# Fitting a nanobody to a Helicobacter rhodanese domain

How can one binder cover exposed aromatic rings and methionines while accommodating the charged groups beside them? Nonpolar surfaces favor burial, whereas charges give up their water only at a cost. That was the problem posed by a largely helical site on a rhodanese domain-containing protein from Helicobacter.

Target sequence: MNYSPIHPSSAEPICSANVIALLENTPDIQIIDIRESSDYAVDHIDGAKNFPMQDFASLSQEILAHPQTAYLLHCYSGYTVSVYGSYLVEMGAKNVYYFDESFYELKQALQNHHKQEQ

Starting nanobody: QVQLVESGGGLVQPGGSLRLSCAASGSISSVIFMGWYRQAPGKQRELVAHIFSDGSTLYADSVKGRFTISRDNAKNTVYLQMNSLKPEDTAVYYCNELSVSRSPSNPRGYIAHLSWGQGTQVTVSS

Predicted complex (target, then binder):
Amino acid sequence: MNYSPIHPSSAEPICSANVIALLENTPDIQIIDIRESSDYAVDHIDGAKNFPMQDFASLSQEILAHPQTAYLLHCYSGYTVSVYGSYLVEMGAKNVYYFDESFYELKQALQNHHKQEQ
Amino acid sequence: QVQLVESGGGLVQPGGSLRLSCAASGSISSVIFMGWYRQAPGKQRELVAHIFSDGSTLYADSVKGRFTISRDNAKNTVYLQMNSLKPEDTAVYYCNELSVSRSPSNPRGYIAHLSWGQGTQVTVSS
């Protein structure tokens, strides 16, 4: 048997079709926006906390200190959070999800859901 | 694209010391963290230490107080000073790096890059 580097358990990918179910089933989930602070200031998901990439040490410590809390990570495109989410799980994080689509698709999914709840 | 080359492994007696180096080349991007992992035969790879771009560090409990990670930004090199080595530290040690670069198609976006070295053997035995 060949030894290879561990394939880290990946964080759970969430798409626009599934994100509402996640939020409804996990009401205390923490939404984490890893975009730059200037982009966050222009527009962001209500209630999301901002951890730009230079703050990844703080984000890692936050998530690892709260192993029972669920986190949904998002960025502009979904790619950076998929890579970072994998490292968080390898570091011991247990309830990490990432949004596998763009920020704009996340916003649209949430806006459409709010319209349905009127 | 990024290449990581580990060095400094070897055979050492219990209680001895080794210093591992990991030199990164081909980087065109901002480093988020570099780190060391280890894998003993028949075991899963485990985190040893990370050093983040802001200089903060994380250590596995099994190495706290014995191992120190440090970085030389000018050389793009990370080091792992290993003191008071024990037989259970025997493993292949891998360096890794997470970095980001600007997207060529979206300058407001970033692409994350995950790189691993090929590993260096550390053996602690009498």
């Amino acid at each position: 048997m060949n030894y290879s580097p561990i394939h880290p358990s990946s964080a759970e990918p969430i798409c626009s079709a599934n994100v509402i179910a996640l939020l409804e089933n996990t009401p205390d989930i923490q939404i984490i926006d890893i975009r730059e602070s200037s982009d966050y200031a222009v527009d962001h998901i209500d209630g999301a906390k901002n951890f730009p990439m230079q703050d990844f040490a703080s984000l890692s410590q936050e998530i690892l200190a709260h192993p029972q809390t669920a986190y949904l990570l998002h960025c502009y495109s979904g790619y950076t959070v998929s890579v970072y989410g994998s490292y968080l799980v390898e570091m011991g994080a247990k309830n990490v999800y990432y949004f596998d689509e763009s920020f704009y698709e996340l916003k649209q999914a949430l806006q459409n859901h709010h319209k349905q709840e009127q | 694209q990024v290449q990581l080359v580990e060095s400094g492994g070897g055979l050492v007696q219990p209680g001895g010391s080794l210093r591992l180096s990991c030199a990164a080349s081909g980087s065109i991007s901002s480093v988020i963290f570099m780190g060391w992992y280890r894998q003993a035969p028949g075991k899963q790879r485990e985190l040893v230490a990370h050093i983040f771009s802001d200089g903060s560090t994380l250590y596995a409990d099994s190495v706290k107080g014995r191992f120190t990670i440090s970085r030389d930004n000018a050389k793009n090199t990370v080091y792992l000073q290993m003191n008071s080595l024990k037989p259970e530290d025997t493993a292949v040690y891998y360096c890794n790096e997470l970095s980001v670069s600007r997207s060529p198609s979206n300058p407001r976006g970033y692409i994350a890059h995950l790189s691993w070295g090929q590993g260096t053997q550390v053996t602690v035995s009498s």

All structures and effects on binding here were a prediction model's plausible guesses, and none was measured. Residues were numbered sequentially along each chain, without an antibody numbering scheme. Each variant carried one edit to the nanobody and was compared with the working design, meaning the best up to that point.

## p.Ser30Arg

The CDR1 edit p.Ser30Arg was expected to hurt binding and was not kept. The binder's serine had made no consistent contact with the target, and with the long, cationic arginine the nanobody could not be placed reliably. The contacts did not explain why.

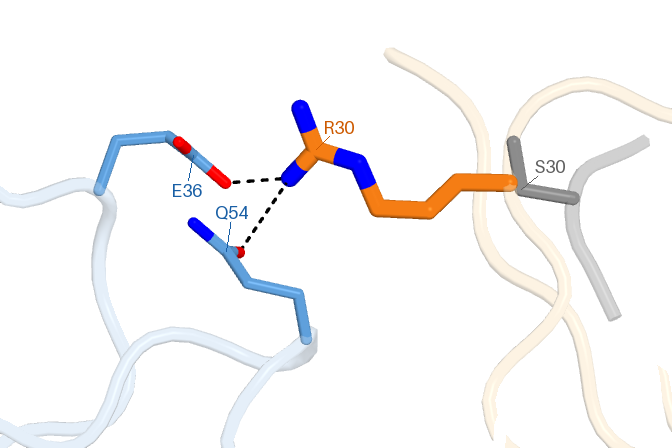
Close-up of p.Ser30Arg, with the old side chain in gray, the new one in orange, and target Glu36 and Gln54 in blue. Only one of the repeated predictions is pictured each time, with dashes for its possible hydrogen bonds; the text goes by what most predictions agree on, which may be fewer bonds.

## p.Ser56Asp

In CDR2, p.Ser56Asp was predicted to destabilize the complex, so serine stayed. It had only grazed target Ala57, and the aspartate variant's position was uncertain. A carboxylate there may have lost some water without finding a partner.

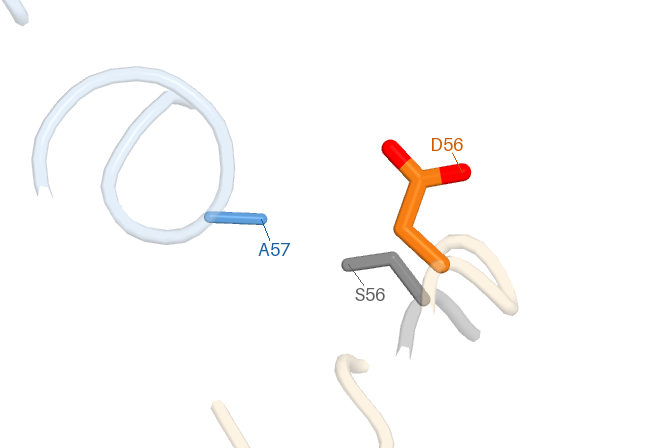
The p.Ser56Asp edit with target Ala57.

## p.Ser56Arg

The opposite charge, p.Ser56Arg, was also expected to hurt and was dropped. Serine's light touch on target Ala57 again gave way to an unresolved arrangement. Since both charges fared poorly, the sign of the charge was probably not the issue.

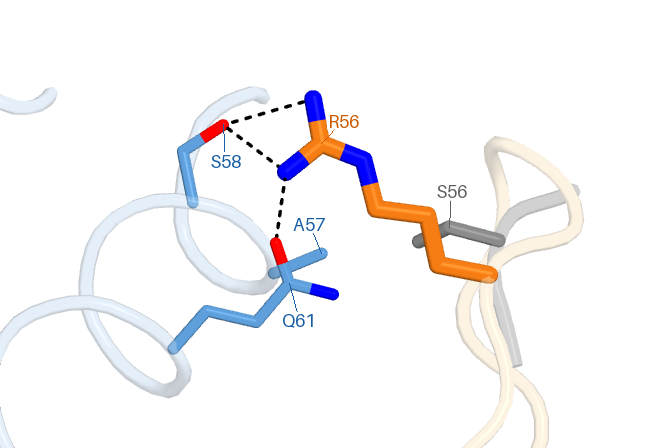
The p.Ser56Arg edit with target Ala57, Ser58 and Gln61.

## p.Leu98Val

With p.Leu98Val in CDR3, the prediction was a destabilized complex, and leucine remained. It had just reached target Val83 and Tyr84. The shorter valine may have fitted that nonpolar patch less well, though no dependable model of the variant showed this.

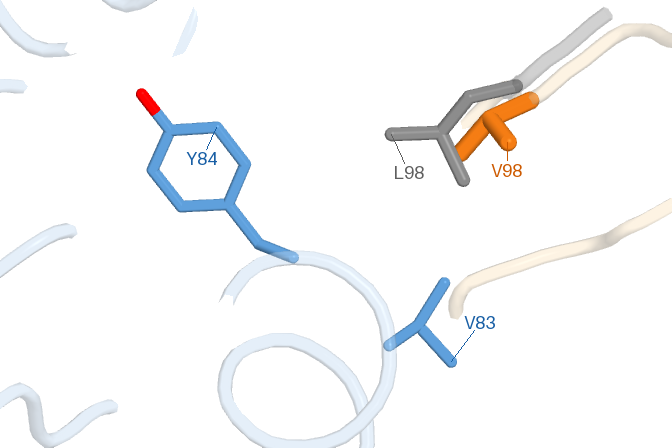
Target Val83 and Tyr84 beside p.Leu98Val.

## p.Asp54Trp

The CDR2 edit p.Asp54Trp was expected to hurt badly and was discarded. Aspartate had brushed target Ala57, while tryptophan left the binding mode in doubt. Trading a small charged group for a bulky indole may have crowded the interface or disturbed the loop.

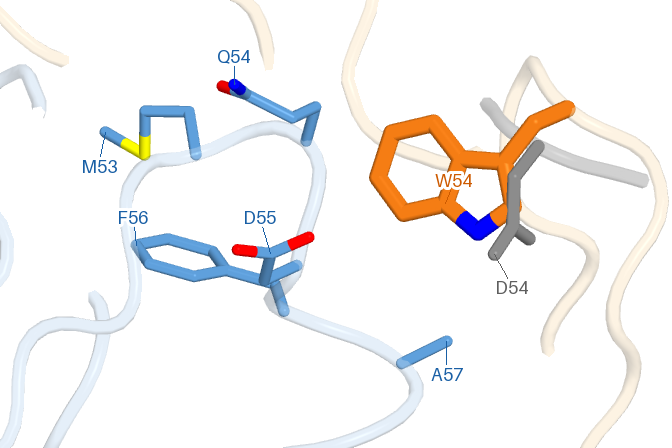
The p.Asp54Trp edit with the target stretch from Met53 to Ala57.

## p.Tyr110Val

In CDR3, p.Tyr110Val was predicted to destabilize the complex and was not adopted. Tyrosine had rested against target Met53, with a backbone hydrogen bond to target Thr80. The valine variant had no trustworthy placement, suggesting that the starting design relied on how this part of the loop sat.

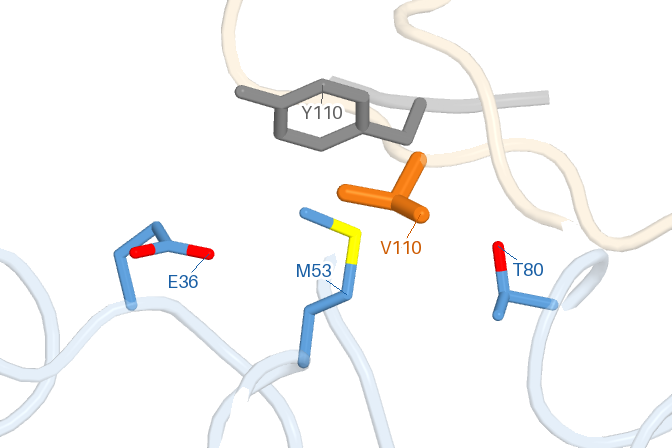
Close-up of p.Tyr110Val with target Glu36, Met53 and Thr80.

## p.Leu98Trp

Enlarging a CDR3 side chain through p.Leu98Trp was expected to hurt, so the working design stood. Leucine had skimmed target Val83 and Tyr84, but tryptophan's contacts could not be established. With both a smaller and a larger replacement disfavored, this position seemed to prefer leucine's size and shape.

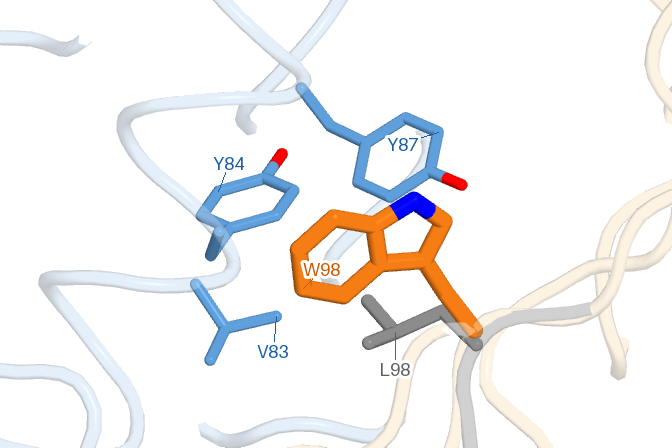
The p.Leu98Trp variant laid onto the earlier pose, with target Val83, Tyr84 and Tyr87.

## p.Val100Met

Destabilization was predicted for p.Val100Met in CDR3, and valine was retained. It had nestled against target Met53, whereas the variant found no convincing fit. Methionine is also nonpolar, but its longer, more flexible chain may have been harder to accommodate.

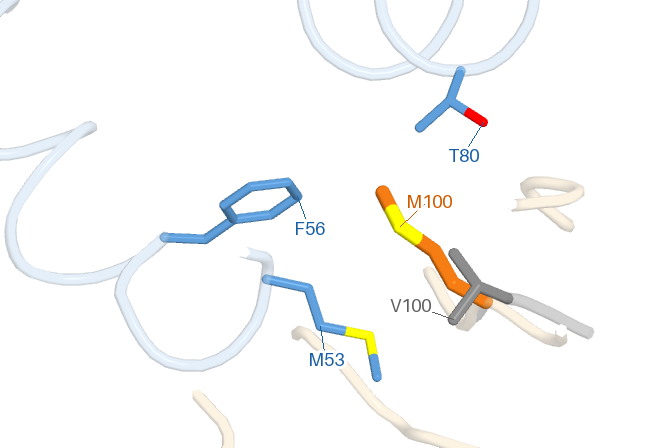
Target Met53, Phe56 and Thr80 around p.Val100Met.

## p.Arg108Tyr

The CDR3 edit p.Arg108Tyr was expected to hurt and was set aside. Arginine had formed a salt bridge with target Asp39 and lain against target Tyr76. Neutral tyrosine could not replace that charge pairing, a plausible cause, although the variant's geometry remained uncertain.

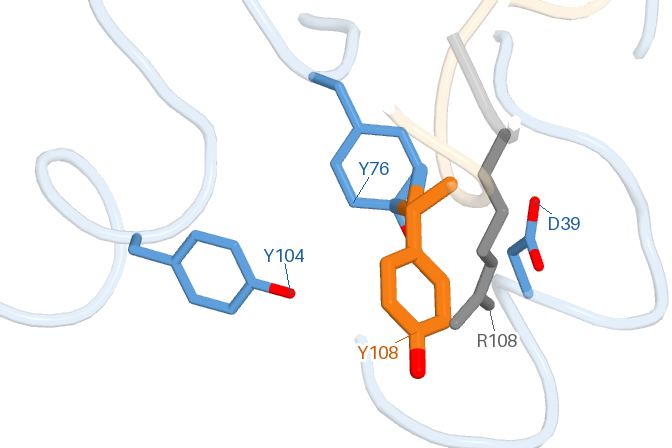
The p.Arg108Tyr edit with target Asp39, Tyr76 and Tyr104.

## p.Leu114Trp

Near the end of CDR3, p.Leu114Trp was predicted to destabilize the complex, leaving the starting nanobody as the working design. Leucine had leaned on target Tyr87. With tryptophan, no reliable arrangement emerged, perhaps because the indole needed more room than was available.

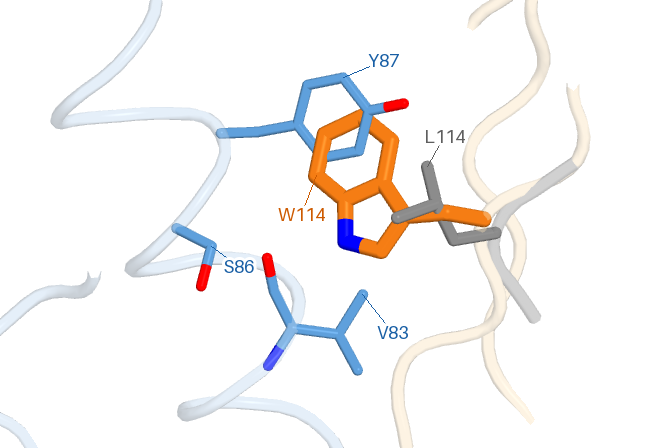
The p.Leu114Trp variant laid onto the earlier pose, with target Val83, Ser86 and Tyr87.

## p.Leu114Pro

At the same position, p.Leu114Pro was predicted to stabilize the complex greatly, and this variant became the working design. Proline lay against target Tyr87, as leucine had. The new contacts came from binder Leu98, which now pressed against target Tyr84 and Tyr87.

Proline's compact ring restricts the backbone while still offering a nonpolar surface. It may have held the base of CDR3 in a shape that suited those tyrosines, in a way that neither leucine nor tryptophan could.

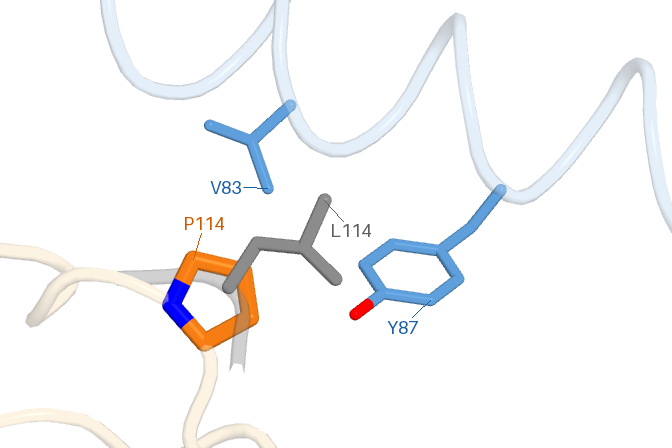
Close-up of p.Leu114Pro with target Val83 and Tyr87.

## p.Ser56Gly

Made with binder Pro114 in place, p.Ser56Gly was expected to hurt and was not carried forward. Serine had made glancing contact with target Ala57 and Gln61, while glycine made none that persisted. Together with the aspartate and arginine variants, this suggested that a small, neutral side chain suited this spot in CDR2.

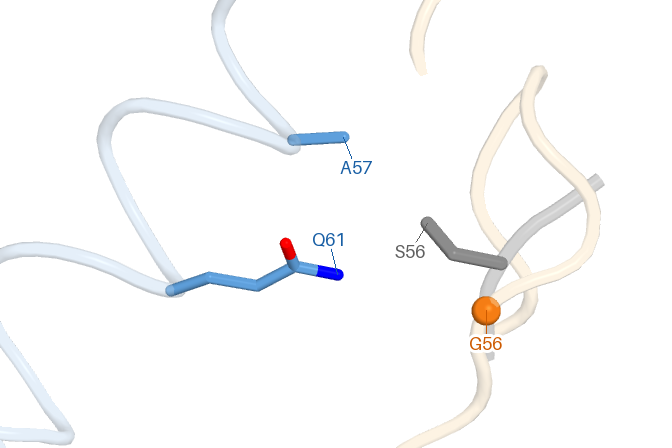
Target Ala57 and Gln61 with p.Ser56Gly.

## p.Phe52Arg

A large destabilization was predicted for p.Phe52Arg in CDR2, so phenylalanine stayed. Its ring had sat against target Phe56, Ala57 and Met91, and the arginine variant could not be positioned with any certainty. That nonpolar patch probably offered little compensation for burying a charge.

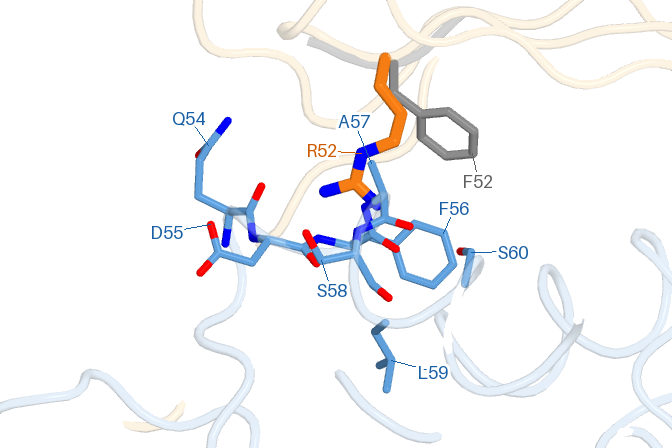
The p.Phe52Arg variant laid onto the earlier pose, with target residues Gln54 through Ser60.

## p.Tyr110Val with Pro114

Repeated in the proline-containing working design, p.Tyr110Val was expected to make little difference, and tyrosine was kept. Here tyrosine only grazed target Met53, and valine had no lasting contact. The edit that had been predicted to hurt earlier presumably now had less to remove: a residue's value can depend on the rest of its loop.

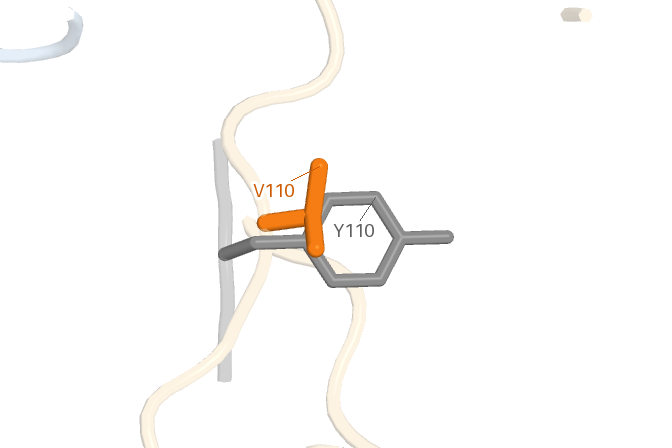
Close-up of p.Tyr110Val, with no target residue near enough to be drawn.

## p.Ile32Phe

In CDR1, p.Ile32Phe was expected to hurt severely and was rejected. Isoleucine had fitted against target Phe56 and Tyr84. Phenylalanine still met target Phe56, but exchanged Tyr84 for Met53 and Gln54.

The changes spread. Binder Phe33 traded target Phe56 for Met91, and binder Phe52 gained target Ser60. Meanwhile, binder Tyr37 lost target Tyr87, and binder Leu98 lost target Tyr84. The larger ring seemed to have pushed the binder out of register with the target's aromatic cluster, at a cost the new contacts did not repay.

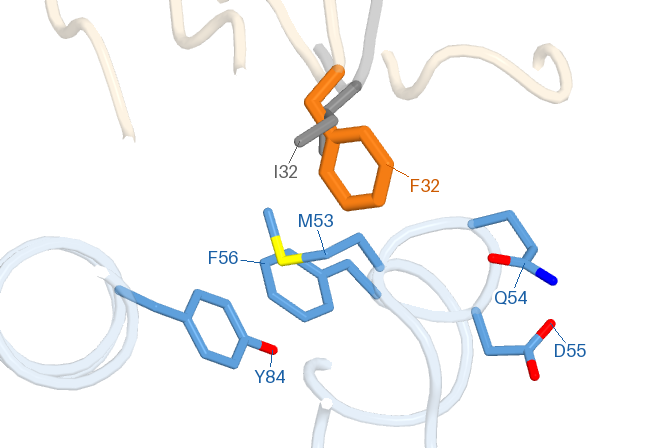
The p.Ile32Phe edit with target Met53, Gln54, Asp55, Phe56 and Tyr84.

## p.Gly109Asp

The CDR3 edit p.Gly109Asp was expected to help, and it joined Pro114 in the working design. Glycine had scarcely reached target Met53. Aspartate settled against target Tyr76 and formed a hydrogen bond with target Ser77.

Nearby, binder Asn106 gained packing and a hydrogen bond with target Tyr76, while binder Arg108 lost its hydrogen bond to that residue. A carboxylate is a good hydrogen-bond acceptor, and the predicted gain plausibly came from a better match to this polar target loop.

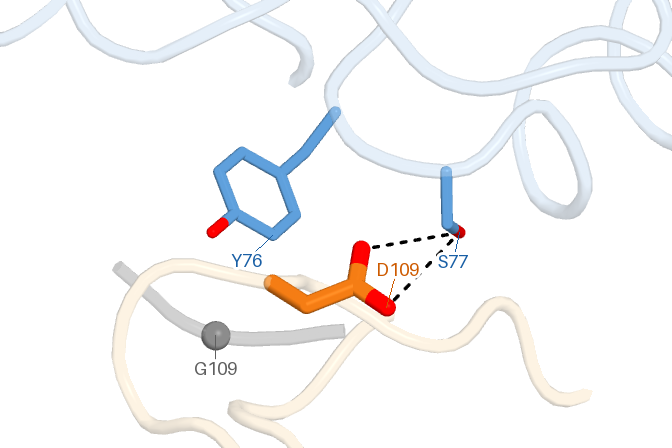
The p.Gly109Asp edit with target Tyr76 and Ser77, the old binder laid onto the new pose.

## p.Phe33Leu

For p.Phe33Leu in CDR1, the prediction was a stabilized complex, and the edit was kept. Leucine contacted target Phe56 and Tyr87, just as phenylalanine had. Elsewhere, binder Leu98 gained contact with target Phe56, while binder Tyr37 lost target Tyr87. The smaller side chain may have preserved the nonpolar cover while letting Leu98 fit more closely.

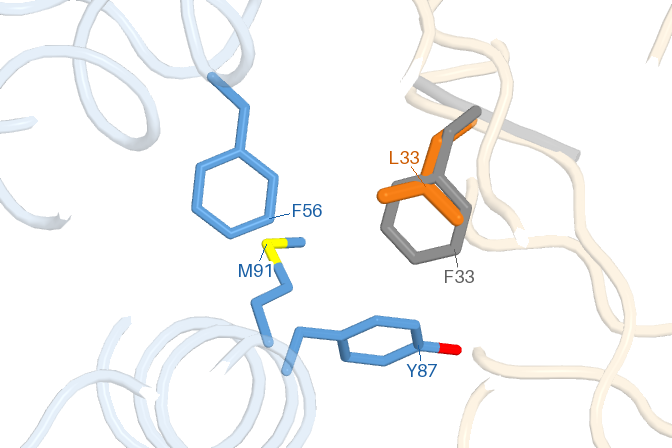
Target Phe56, Tyr87 and Met91 around p.Phe33Leu.

## p.Phe33Leu, p.Gly109Asp and p.Leu114Pro together

The best design overall carried these three edits and was predicted to form a far more stable complex than the starting nanobody, with a confidently modelled interface.

Its sequence: QVQLVESGGGLVQPGGSLRLSCAASGSISSVILMGWYRQAPGKQRELVAHIFSDGSTLYADSVKGRFTISRDNAKNTVYLQMNSLKPEDTAVYYCNELSVSRSPSNPRDYIAHPSWGQGTQVTVSS

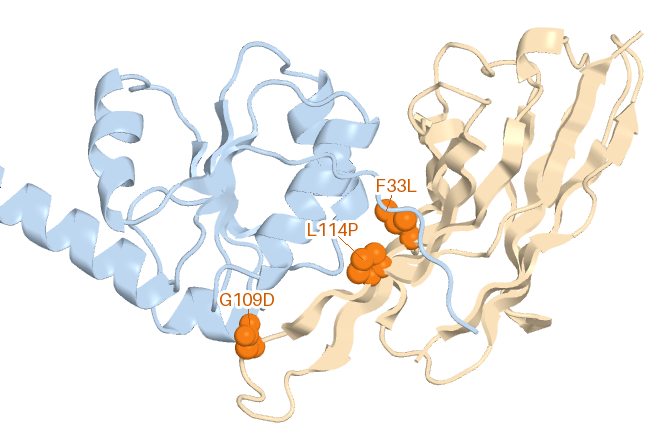
The whole complex, with the target in pale blue, the binder in pale orange and the side chains that differ from the start as orange spheres.

## What this target wanted from a binder

The predictions favored a closely fitted nonpolar surface over target Phe56, Tyr84, Tyr87 and Met91. On the binder, that meant medium-sized aliphatic residues at Ile32, Leu33 and Leu98, an aromatic ring at Phe52, and a compact, rigid Pro114 against target Val83 and Tyr87. Binder Val100 suited target Met53, and a small, neutral serine was preferred at binder position 56.

Around that core, they favored polar groups with partners: binder Arg108 paired with target Asp39, and binder Asp109 bonded to target Ser77. The final model also showed salt bridges from binder Arg45 to target Glu90 and from binder Arg102 to target Glu36, and a hydrogen bond from binder Asn96 to target Tyr87, though no variant tested those positions.

The changes to avoid, according to the predictions, were bulky rings at binder positions 32, 54, 98 and 114, charges at 56, and arginine at 30 or 52. Also disfavored were shortening Leu98, lengthening Val100, reducing Ser56 to glycine and giving up the charge of Arg108. Across this site, the predictions favored matching shape and paired polar groups over added bulk.